Side chain choices in a minibinder against RadC

The starting design is a 74-residue helical minibinder, modelled with its first and third helices against the DNA repair protein RadC from Paenibacillaceae. The target sequence may represent just one domain of that protein. Every structure and every verdict on binding here comes from computation, and none from experiment.

Target sequence: MENVQQHQVSLVRLQLIREEGFYSQPKVESPEEAQAVFRQLLTGETDREHLALLCLDTKHRPTAIQVVAVGTLDSLLVHPREVFKTAILANAASIICAHWHPSGDPEPSMADVKVTHRLMQAGELLGIKLLDHLILGAGDDYLSLKESGIMSSLATPEGTPPYNV

Starting binder: RKPVKDLTDEDKKRLLSIYGAYALSQGIDTIEEIFDTEENKKKFIDFMKNFFGYSEEEVEELSKRILKFYRENN

A model of the two together, with the target as the first chain:
């Protein structure tokens, strides 16, 4: 031992730190319900884009919510590791993401579509499915990328059309 | 669903995102490349028919309008 070079190896434990939250509906089963939960997280106007994560259990009950990033999705690339780190520690069965547009227009950019694609792929790999991505605009205006068909279009593998199974 | 001729600019923005999402799923860099070959075009037509219920003729007319919209706004 005295003649062997050593490197310190830390013993670690993992813990999700839970802060003061809010009470909301017991289940999230629609984009409208998801929007309502996210609107409680950020209630004012902002001049910067925010990306938030909602974690759900197997019964679609919201168990954790987090602002994952602040800034533009174009200039601040949201890496799947930052989203799924929380989802894994929260033991999420599935997740929903929301993205606020400071412009008030909920129409997605191609950067929004690309981020959604990456999160869907990571979710499939990890077994924590991305159920929807909401773009939140002014007032109660929003776009569900699930309802719009954008997420279904992203899910089409290599020219194989989606099927009704 | 509206007839293809009656699409607004808002409708076209939404459809353009669908075209862009499809291109991403195929590893294609631009929506124009969907139409580079008859094979690519046929795959897209089948996707639009199966997922959105368009006829082949509707997809062709829609694609002309969406590509025109894309070029005018990029």
């Amino acid at each position: 031992m005295e003649n062997v070079q050593q490197h310190q190896v830390s013993l670690v434990r993992l813990q999700l730190i839970r802060e003061e939250g809010f009470y909301s509906q017991p289940k999230v089963e629609s984009p409208e319900e998801a929007q309502a939960v996210f609107r409680q997280l950020l209630t004012g106007e902002t001049d910067r884009e925010h990306l938030a994560l909602l974690c759900l259990d197997t019964k679609h009950r919201p168990t954790a919510i987090q602002v994952v990033a602040v800034g533009t999705l174009d200039s601040l690339l949201v890496h799947p590791r930052e989203v799924f780190k929380t989802a894994i520690l929260a033991n999420a069965a599935s997740i929903i993401c929301a993205h606020w547009h400071p412009s008030g227009d909920p129409e997605p950019s191609m950067a929004d579509v690309k981020v959604t694609h990456r999160l869907m792929q990571a979710g499939e790999l990890l077994g924590i499915k991305l159920l929807d991505h909401l773009i939140l605009g002014a007032g109660d205006d929003y776009l569900s990328l699930k309802e719009s068909g954008i997420m279904s279009s992203l899910a089409t593998p290599e020219g194989t059309p989606p099927y009704n199974v | 669903r509206k007839p293809v001729k009656d699409l607004t600019d808002e409708d076209k923005k939404r459809l353009l995102s669908i075209y862009g999402a499809y291109a991403l799923s195929q590893g294609i860099d631009t929506i124009e490349e969907i139409f580079d070959t008859e094979e690519n075009k046929k795959k897209f037509i089948d996707f639009m028919k199966n997922f959105f219920g368009y006829s082949e003729e509707e997809v062709e007319e829609l694609s002309k309008r969406i590509l025109k919209f894309y070029r005018e706004n990029n």

Helix 1 of the binder makes most of the contact. At one end, its R14 forms a salt bridge and a backbone hydrogen bond with target E107 and leans on target L143, while its E10 lies close to that same glutamate. Further along, binder S17 meets target I150, and binder A21 sits against target S153 and L154. Binder L24 reaches target K114, H117 and L154, and binder S25 also touches L154. From helix 3, F47 rests on target S153 and T156, F51 on target S152, and F52 on target G149.

Each round makes one mutation in the template, meaning the best binder so far, and is judged against it.

Round 1 changes G to Q at position 20, and predicted binding stays about the same. The glycine, on helix 1, only grazes target M110, whereas glutamine lies against it. The model also adds hydrogen bonds from binder S25 and Q26 to target T156, and a contact between binder F51 and target P157. These additions bring no clear benefit, so the template keeps glycine.

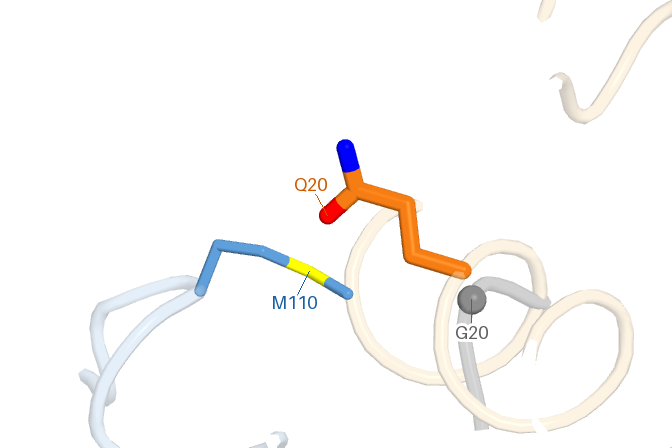
G to Q at position 20 beside target M110, with the old side chain in gray, the new one in orange and the target residue in blue. In every panel, a dashed line is a polar contact in that particular model; the text follows the consensus of the predictions, so the two can differ.

Round 2, E to D at position 10, scores level with the template. The glutamate sits near target E107, an acid beside an acid, and the shorter aspartate has no stable contact with the target. Separating like charges is usually sensible, but this repulsion seems to cost little. E10 stays.

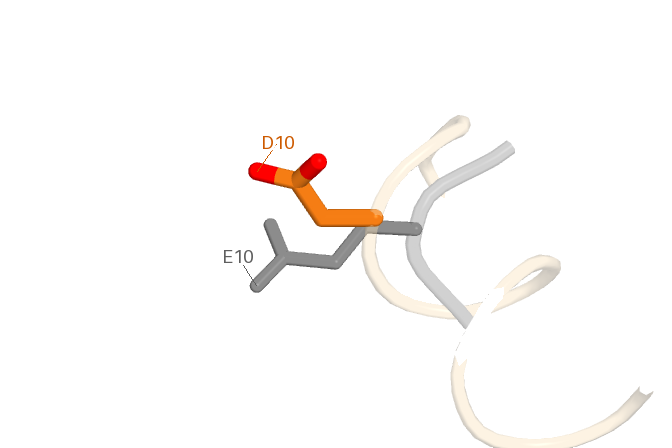
E to D at position 10, with no target residue near enough to be drawn.

Round 3 tries L to V at position 24, which is expected to leave affinity much as it is. Valine touches the same target residues as leucine: K114, H117 and L154. The patch appears to accept either aliphatic side chain, and leucine remains in place.

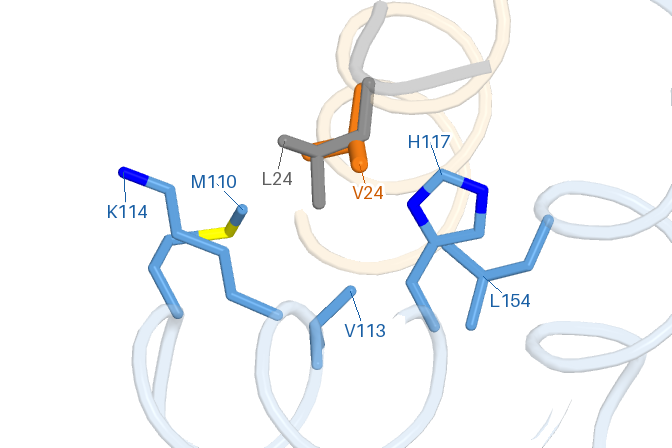
L to V at position 24, with target M110, V113, K114, H117 and L154.

In round 4 the mutation is F to Y at position 47, and the predicted effect is neutral. Phenylalanine rests on target S153 and T156. Tyrosine stays against S153 and forms hydrogen bonds to target S152 and S153, including the backbone of the latter. A polar group gives up water to make such bonds, which may cancel the gain. The template is unchanged.

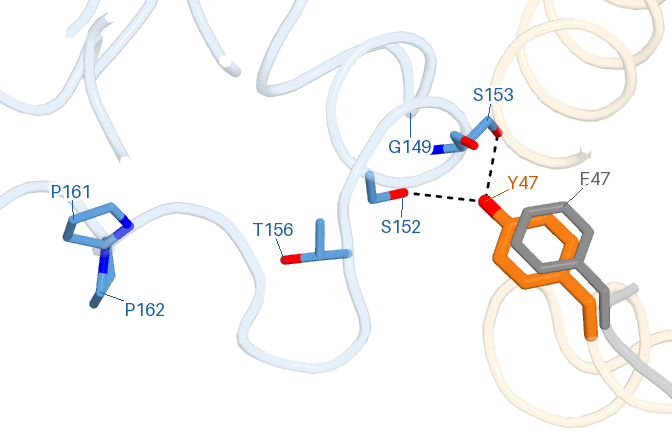
F to Y at position 47, with target residues including G149, S152, S153 and T156.

Round 5, N to M at position 50, is expected neither to help nor to hurt. Neither side chain keeps a steady hold on the target from this spot on helix 3, so the added hydrophobic surface presumably goes unused. Asparagine is retained.

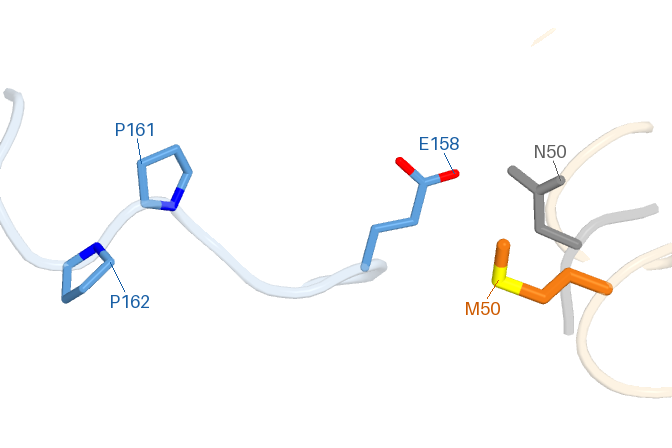
N to M at position 50, with target E158, P161 and P162.

Round 6 changes A to V at position 21, and the variant is predicted to bind worse. Alanine fits against target S153 and L154, but with valine the binder cannot be placed reliably, leaving no new contacts to interpret. A reasonable guess is that helix 1 comes too close to the target here for a branched side chain. Alanine stays.

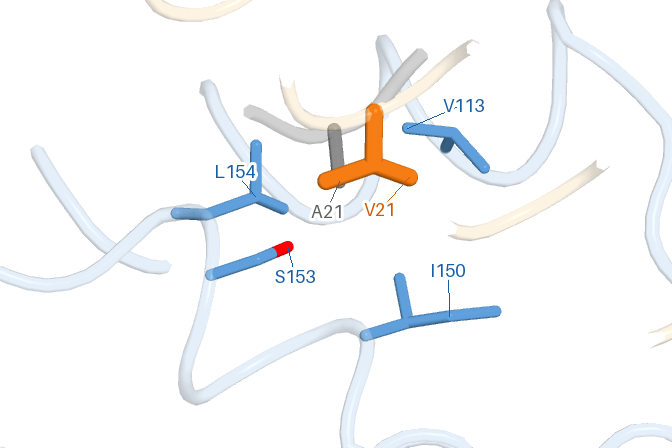
A to V at position 21, with target V113, I150, S153 and L154.

Round 7, F to H at position 47, scores above the template. Histidine gives up the phenylalanine's contact with target T156, but still lies against target S153 and now hydrogen bonds to it. Tyrosine also bonds to that serine without any gain, so the bond alone is an incomplete explanation. The smaller polar ring may simply fit this polar surface better. H47 is carried forward.

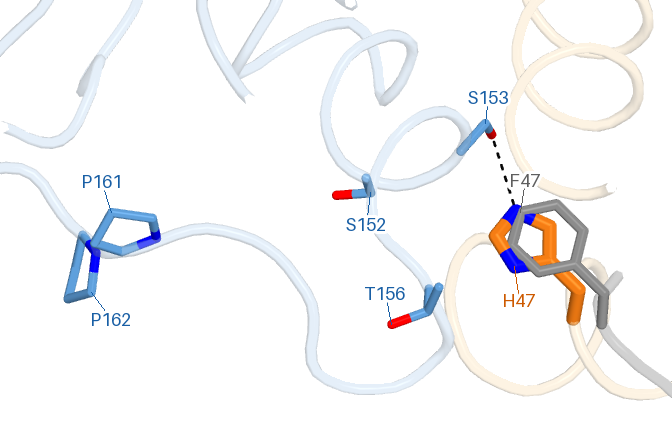
F to H at position 47, with target residues including S152, S153 and T156.

Round 8 makes the mutation F to Y at position 52, which is expected to reduce affinity sharply. Phenylalanine lies on target G149, where the lack of a side chain lets a ring approach the backbone. The tyrosine variant gives no trustworthy binding arrangement. Its only addition is a hydroxyl, which may find neither room nor a partner, although an effect on the binder's own fold is also possible. F52 is kept.

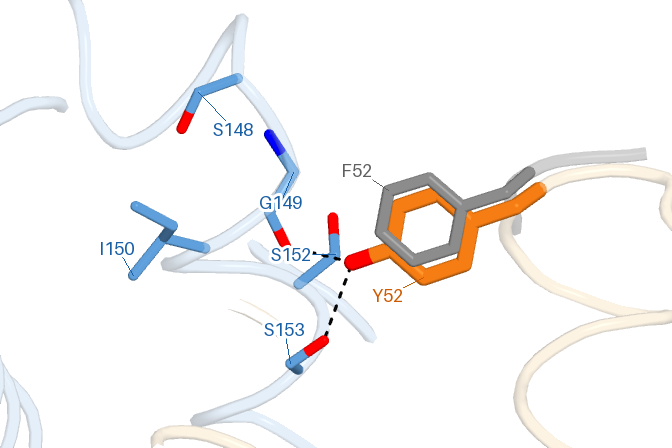
F to Y at position 52, with target S148, G149, I150, S152 and S153.

Round 9 tests R to K at position 14, and the predicted effect is negative. Arginine pairs with target E107 and leans on target L143, while lysine only brushes E107. The charge is the same, so the difference probably lies in arginine's longer reach and its broad guanidinium group, which suits a carboxylate. The template keeps arginine.

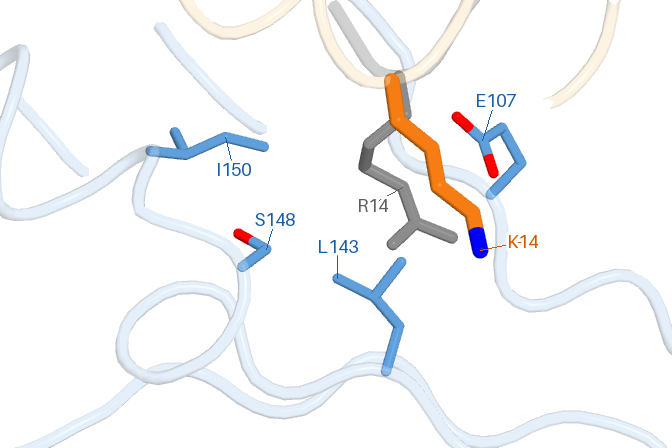
R to K at position 14, with target E107, L143, S148 and I150.

Round 10, R to Y at position 14, scores far below the template. Tyrosine cannot replace the salt bridge to target E107, and the modelled complex is too uncertain to say whether the ring reaches target L143. Together with the lysine result, this suggests that the site needs both the charge and the shape of arginine, which stays.

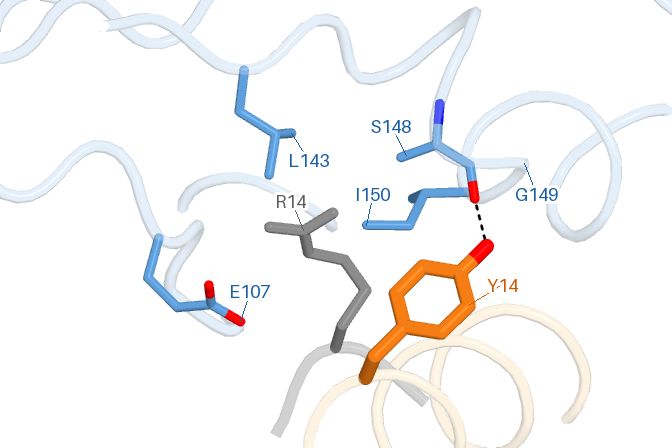
R to Y at position 14, with target E107, L143, S148, G149 and I150.

In round 11, I to L at position 18 is expected to hurt. Isoleucine, on helix 1, makes only glancing contact with target S148, I150 and S153, whereas leucine settles more firmly on S153. These contacts do not explain the loss. Isoleucine remains in the template.

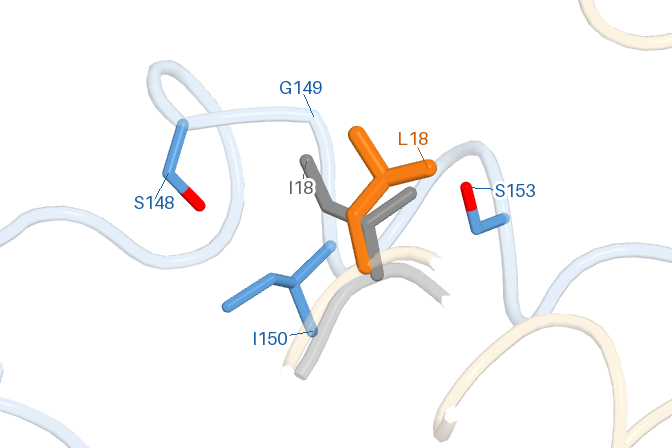
I to L at position 18, with target S148, G149, I150 and S153.

Round 12 changes H to A at position 47, giving a design that is predicted to bind worse. Both the hydrogen bond and the ring contact with target S153 disappear, and alanine manages only a faint touch on target T156. A new backbone hydrogen bond between binder I18 and target S153 apparently does not compensate. The position seems to need enough side chain to reach the serine, and histidine is retained.

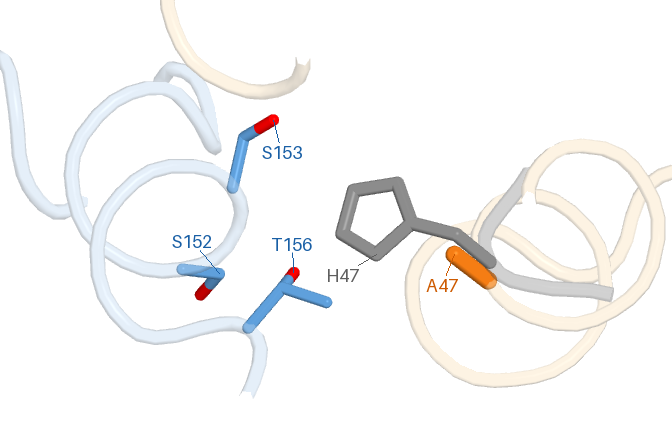
H to A at position 47, with target S152, S153 and T156.

Round 13, S to T at position 25, is expected to reduce affinity. Both residues touch target L154, but only serine hydrogen bonds to the backbone of target S153. Binder L24 also loses its contact with target L154, while binder I18 gains contacts with target G149 and I150. The extra methyl group may be shifting how helix 1 sits. Serine stays.

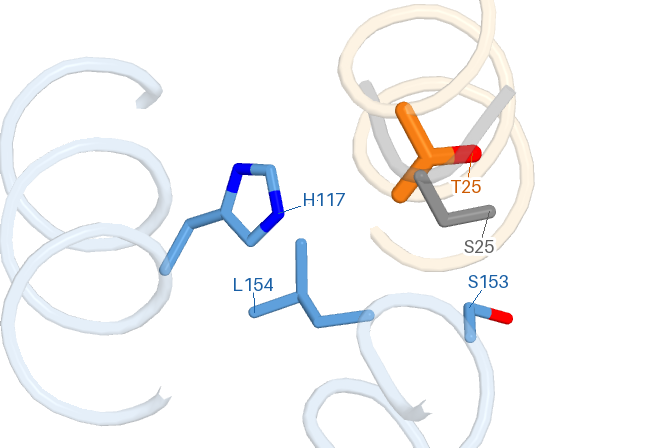
S to T at position 25, with target H117, S153 and L154.

Round 14 tries S to L at position 17, and the variant is predicted to bind better. Serine touches only target I150, while leucine spans target P108, M110 and I150. These form a nonpolar patch, and covering it is the likely source of the gain, even though binder R14 loses its contact with target L143. L17 joins H47 in the template.

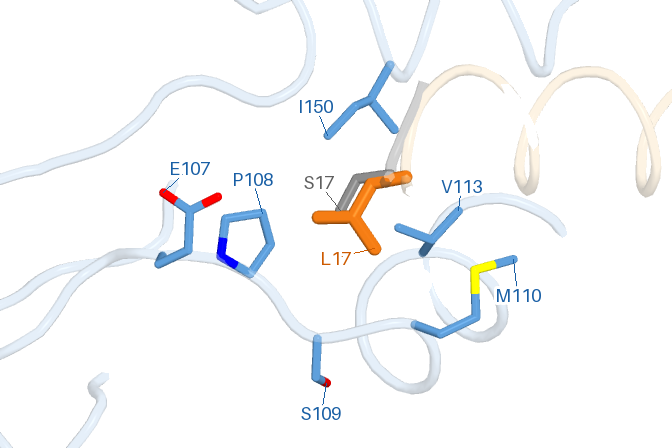
S to L at position 17, with target residues including P108, M110, V113 and I150.

Round 15, H to Y at position 47, scores below the template. Like histidine, tyrosine lies against target S153 and hydrogen bonds to it, and it adds a bond to that residue's backbone. Elsewhere, binder Y22 meets target T156 and binder Q26 bonds to the backbone of target P157. Nothing in these added contacts accounts for the drop. H47 is kept.

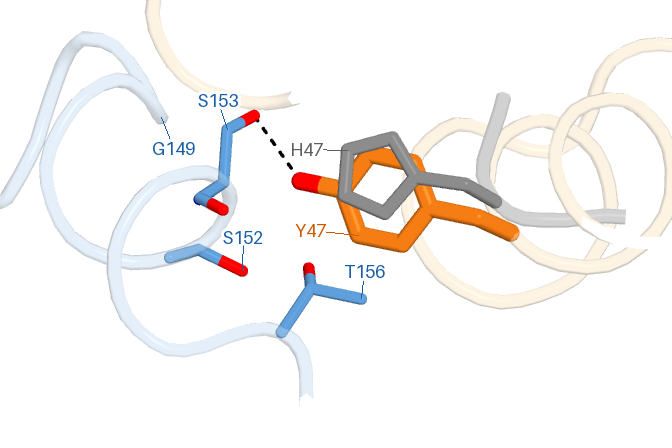
H to Y at position 47, with target G149, S152, S153 and T156.

In round 16 the mutation is F to E at position 51, and it is expected to enhance affinity. Phenylalanine rests on target S152, which glutamate hardly reaches, and binder R14 regains its contact with target L143. The local contacts offer no clear reason for the gain. Perhaps a charged, water-friendly side chain suits this spot beside a serine better than a large hydrophobic ring does. The template now carries L17, H47 and E51.

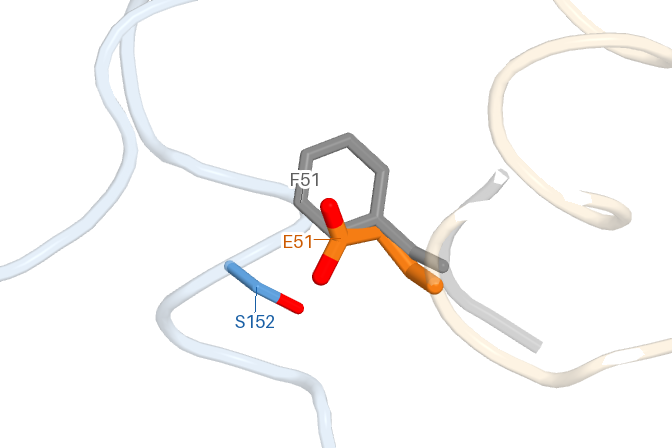
F to E at position 51, with target S152.

Round 17 applies H to Y at position 47 to this updated template, and the predicted effect is strongly negative. Histidine engages only target S153. Tyrosine hydrogen bonds to target S152 and S153, including the S153 backbone, and lies against S153 and T156, while binder Y22 also reaches target T156. Again the contacts do not explain the result, and the size of the penalty seems to depend on the surrounding sequence. Histidine stays.

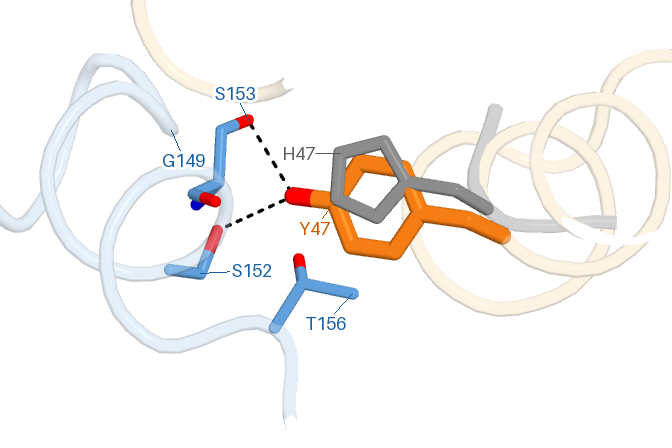
H to Y at position 47, shown among target G149, S152, S153 and T156.

Round 18, L to I at position 17, is predicted to bind about as well as the template. Isoleucine covers target P108, M110 and I150 as leucine does and adds target S109, while binder A21 loses its contact with target S153. Hydrophobic bulk appears to matter more here than where the side chain branches. Leucine is retained.

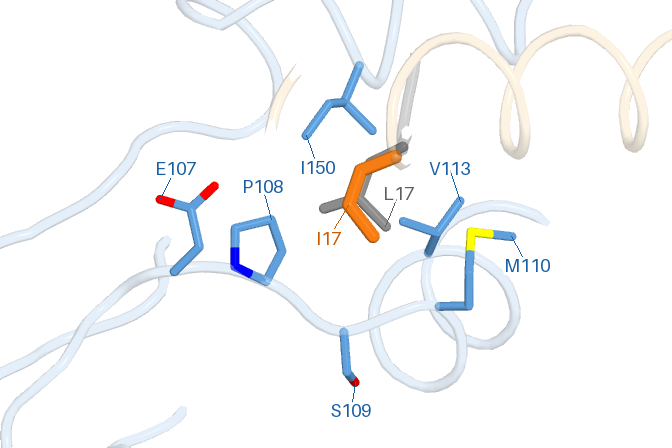
L to I at position 17, with target residues including P108, S109, M110 and I150.

Round 19 changes Y to R at position 22, with no appreciable change in predicted affinity. Tyrosine, on helix 1, only skims target S153, whereas arginine lies against it and hydrogen bonds to its backbone. However, binder S25 moves its hydrogen bond from that backbone to the backbone of target L154, and binder R14 loses touch with target L143. This looks like an even trade, and Y22 remains.

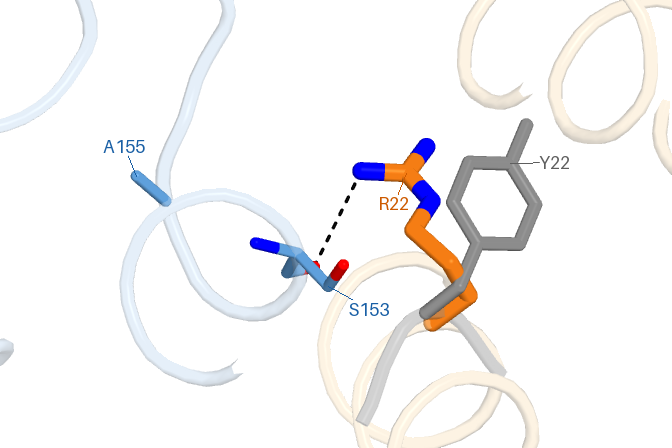
Y to R at position 22, with target S153 and A155.

The best design overall is the template from round 16, which combines S to L at position 17, F to H at position 47 and F to E at position 51. It scores far above the starting design, and its interface is predicted with confidence.

Final binder: RKPVKDLTDEDKKRLLLIYGAYALSQGIDTIEEIFDTEENKKKFIDHMKNEFGYSEEEVEELSKRILKFYRENN

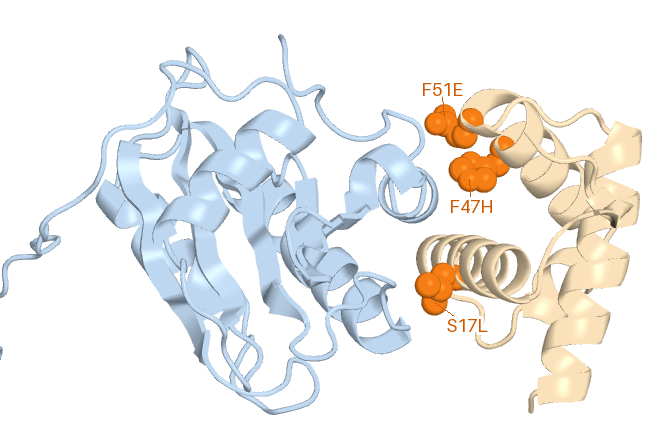
The whole final complex, with the target in pale blue, the binder in pale orange and the side chains that differ from the start as orange spheres.

For this face of RadC, the predictions favor a helix 1 that combines a salt bridge with nonpolar contacts and a few small residues. Binder position 14 does best as arginine, paired with target E107 and lying on target L143. Position 17 wants a sizeable aliphatic residue, leucine or isoleucine, over target P108, M110 and I150, and position 24 accepts leucine or valine against target K114, H117 and L154. Where the helix crosses target S153 and L154, small side chains are preferred, with alanine at 21 and serine at 25. Isoleucine is favored over leucine at 18, despite its light contact.

On helix 3, the predictions favor histidine at 47, hydrogen bonded to target S153, and phenylalanine at 52 over target G149. Glutamate is preferred to phenylalanine at 51, although it makes little contact. The mutations tried at binder positions 10, 20, 22 and 50 make little predicted difference.

The models argue most strongly against tyrosine at 14 or 52, or in place of histidine at 47. They also disfavor lysine at 14, alanine at 47, and the beta-branched valine at 21 and threonine at 25. Several of these look conservative or add hydrogen bonds, so on this target neither feature is enough to expect better binding unless the side chain also suits the size and shape of its site.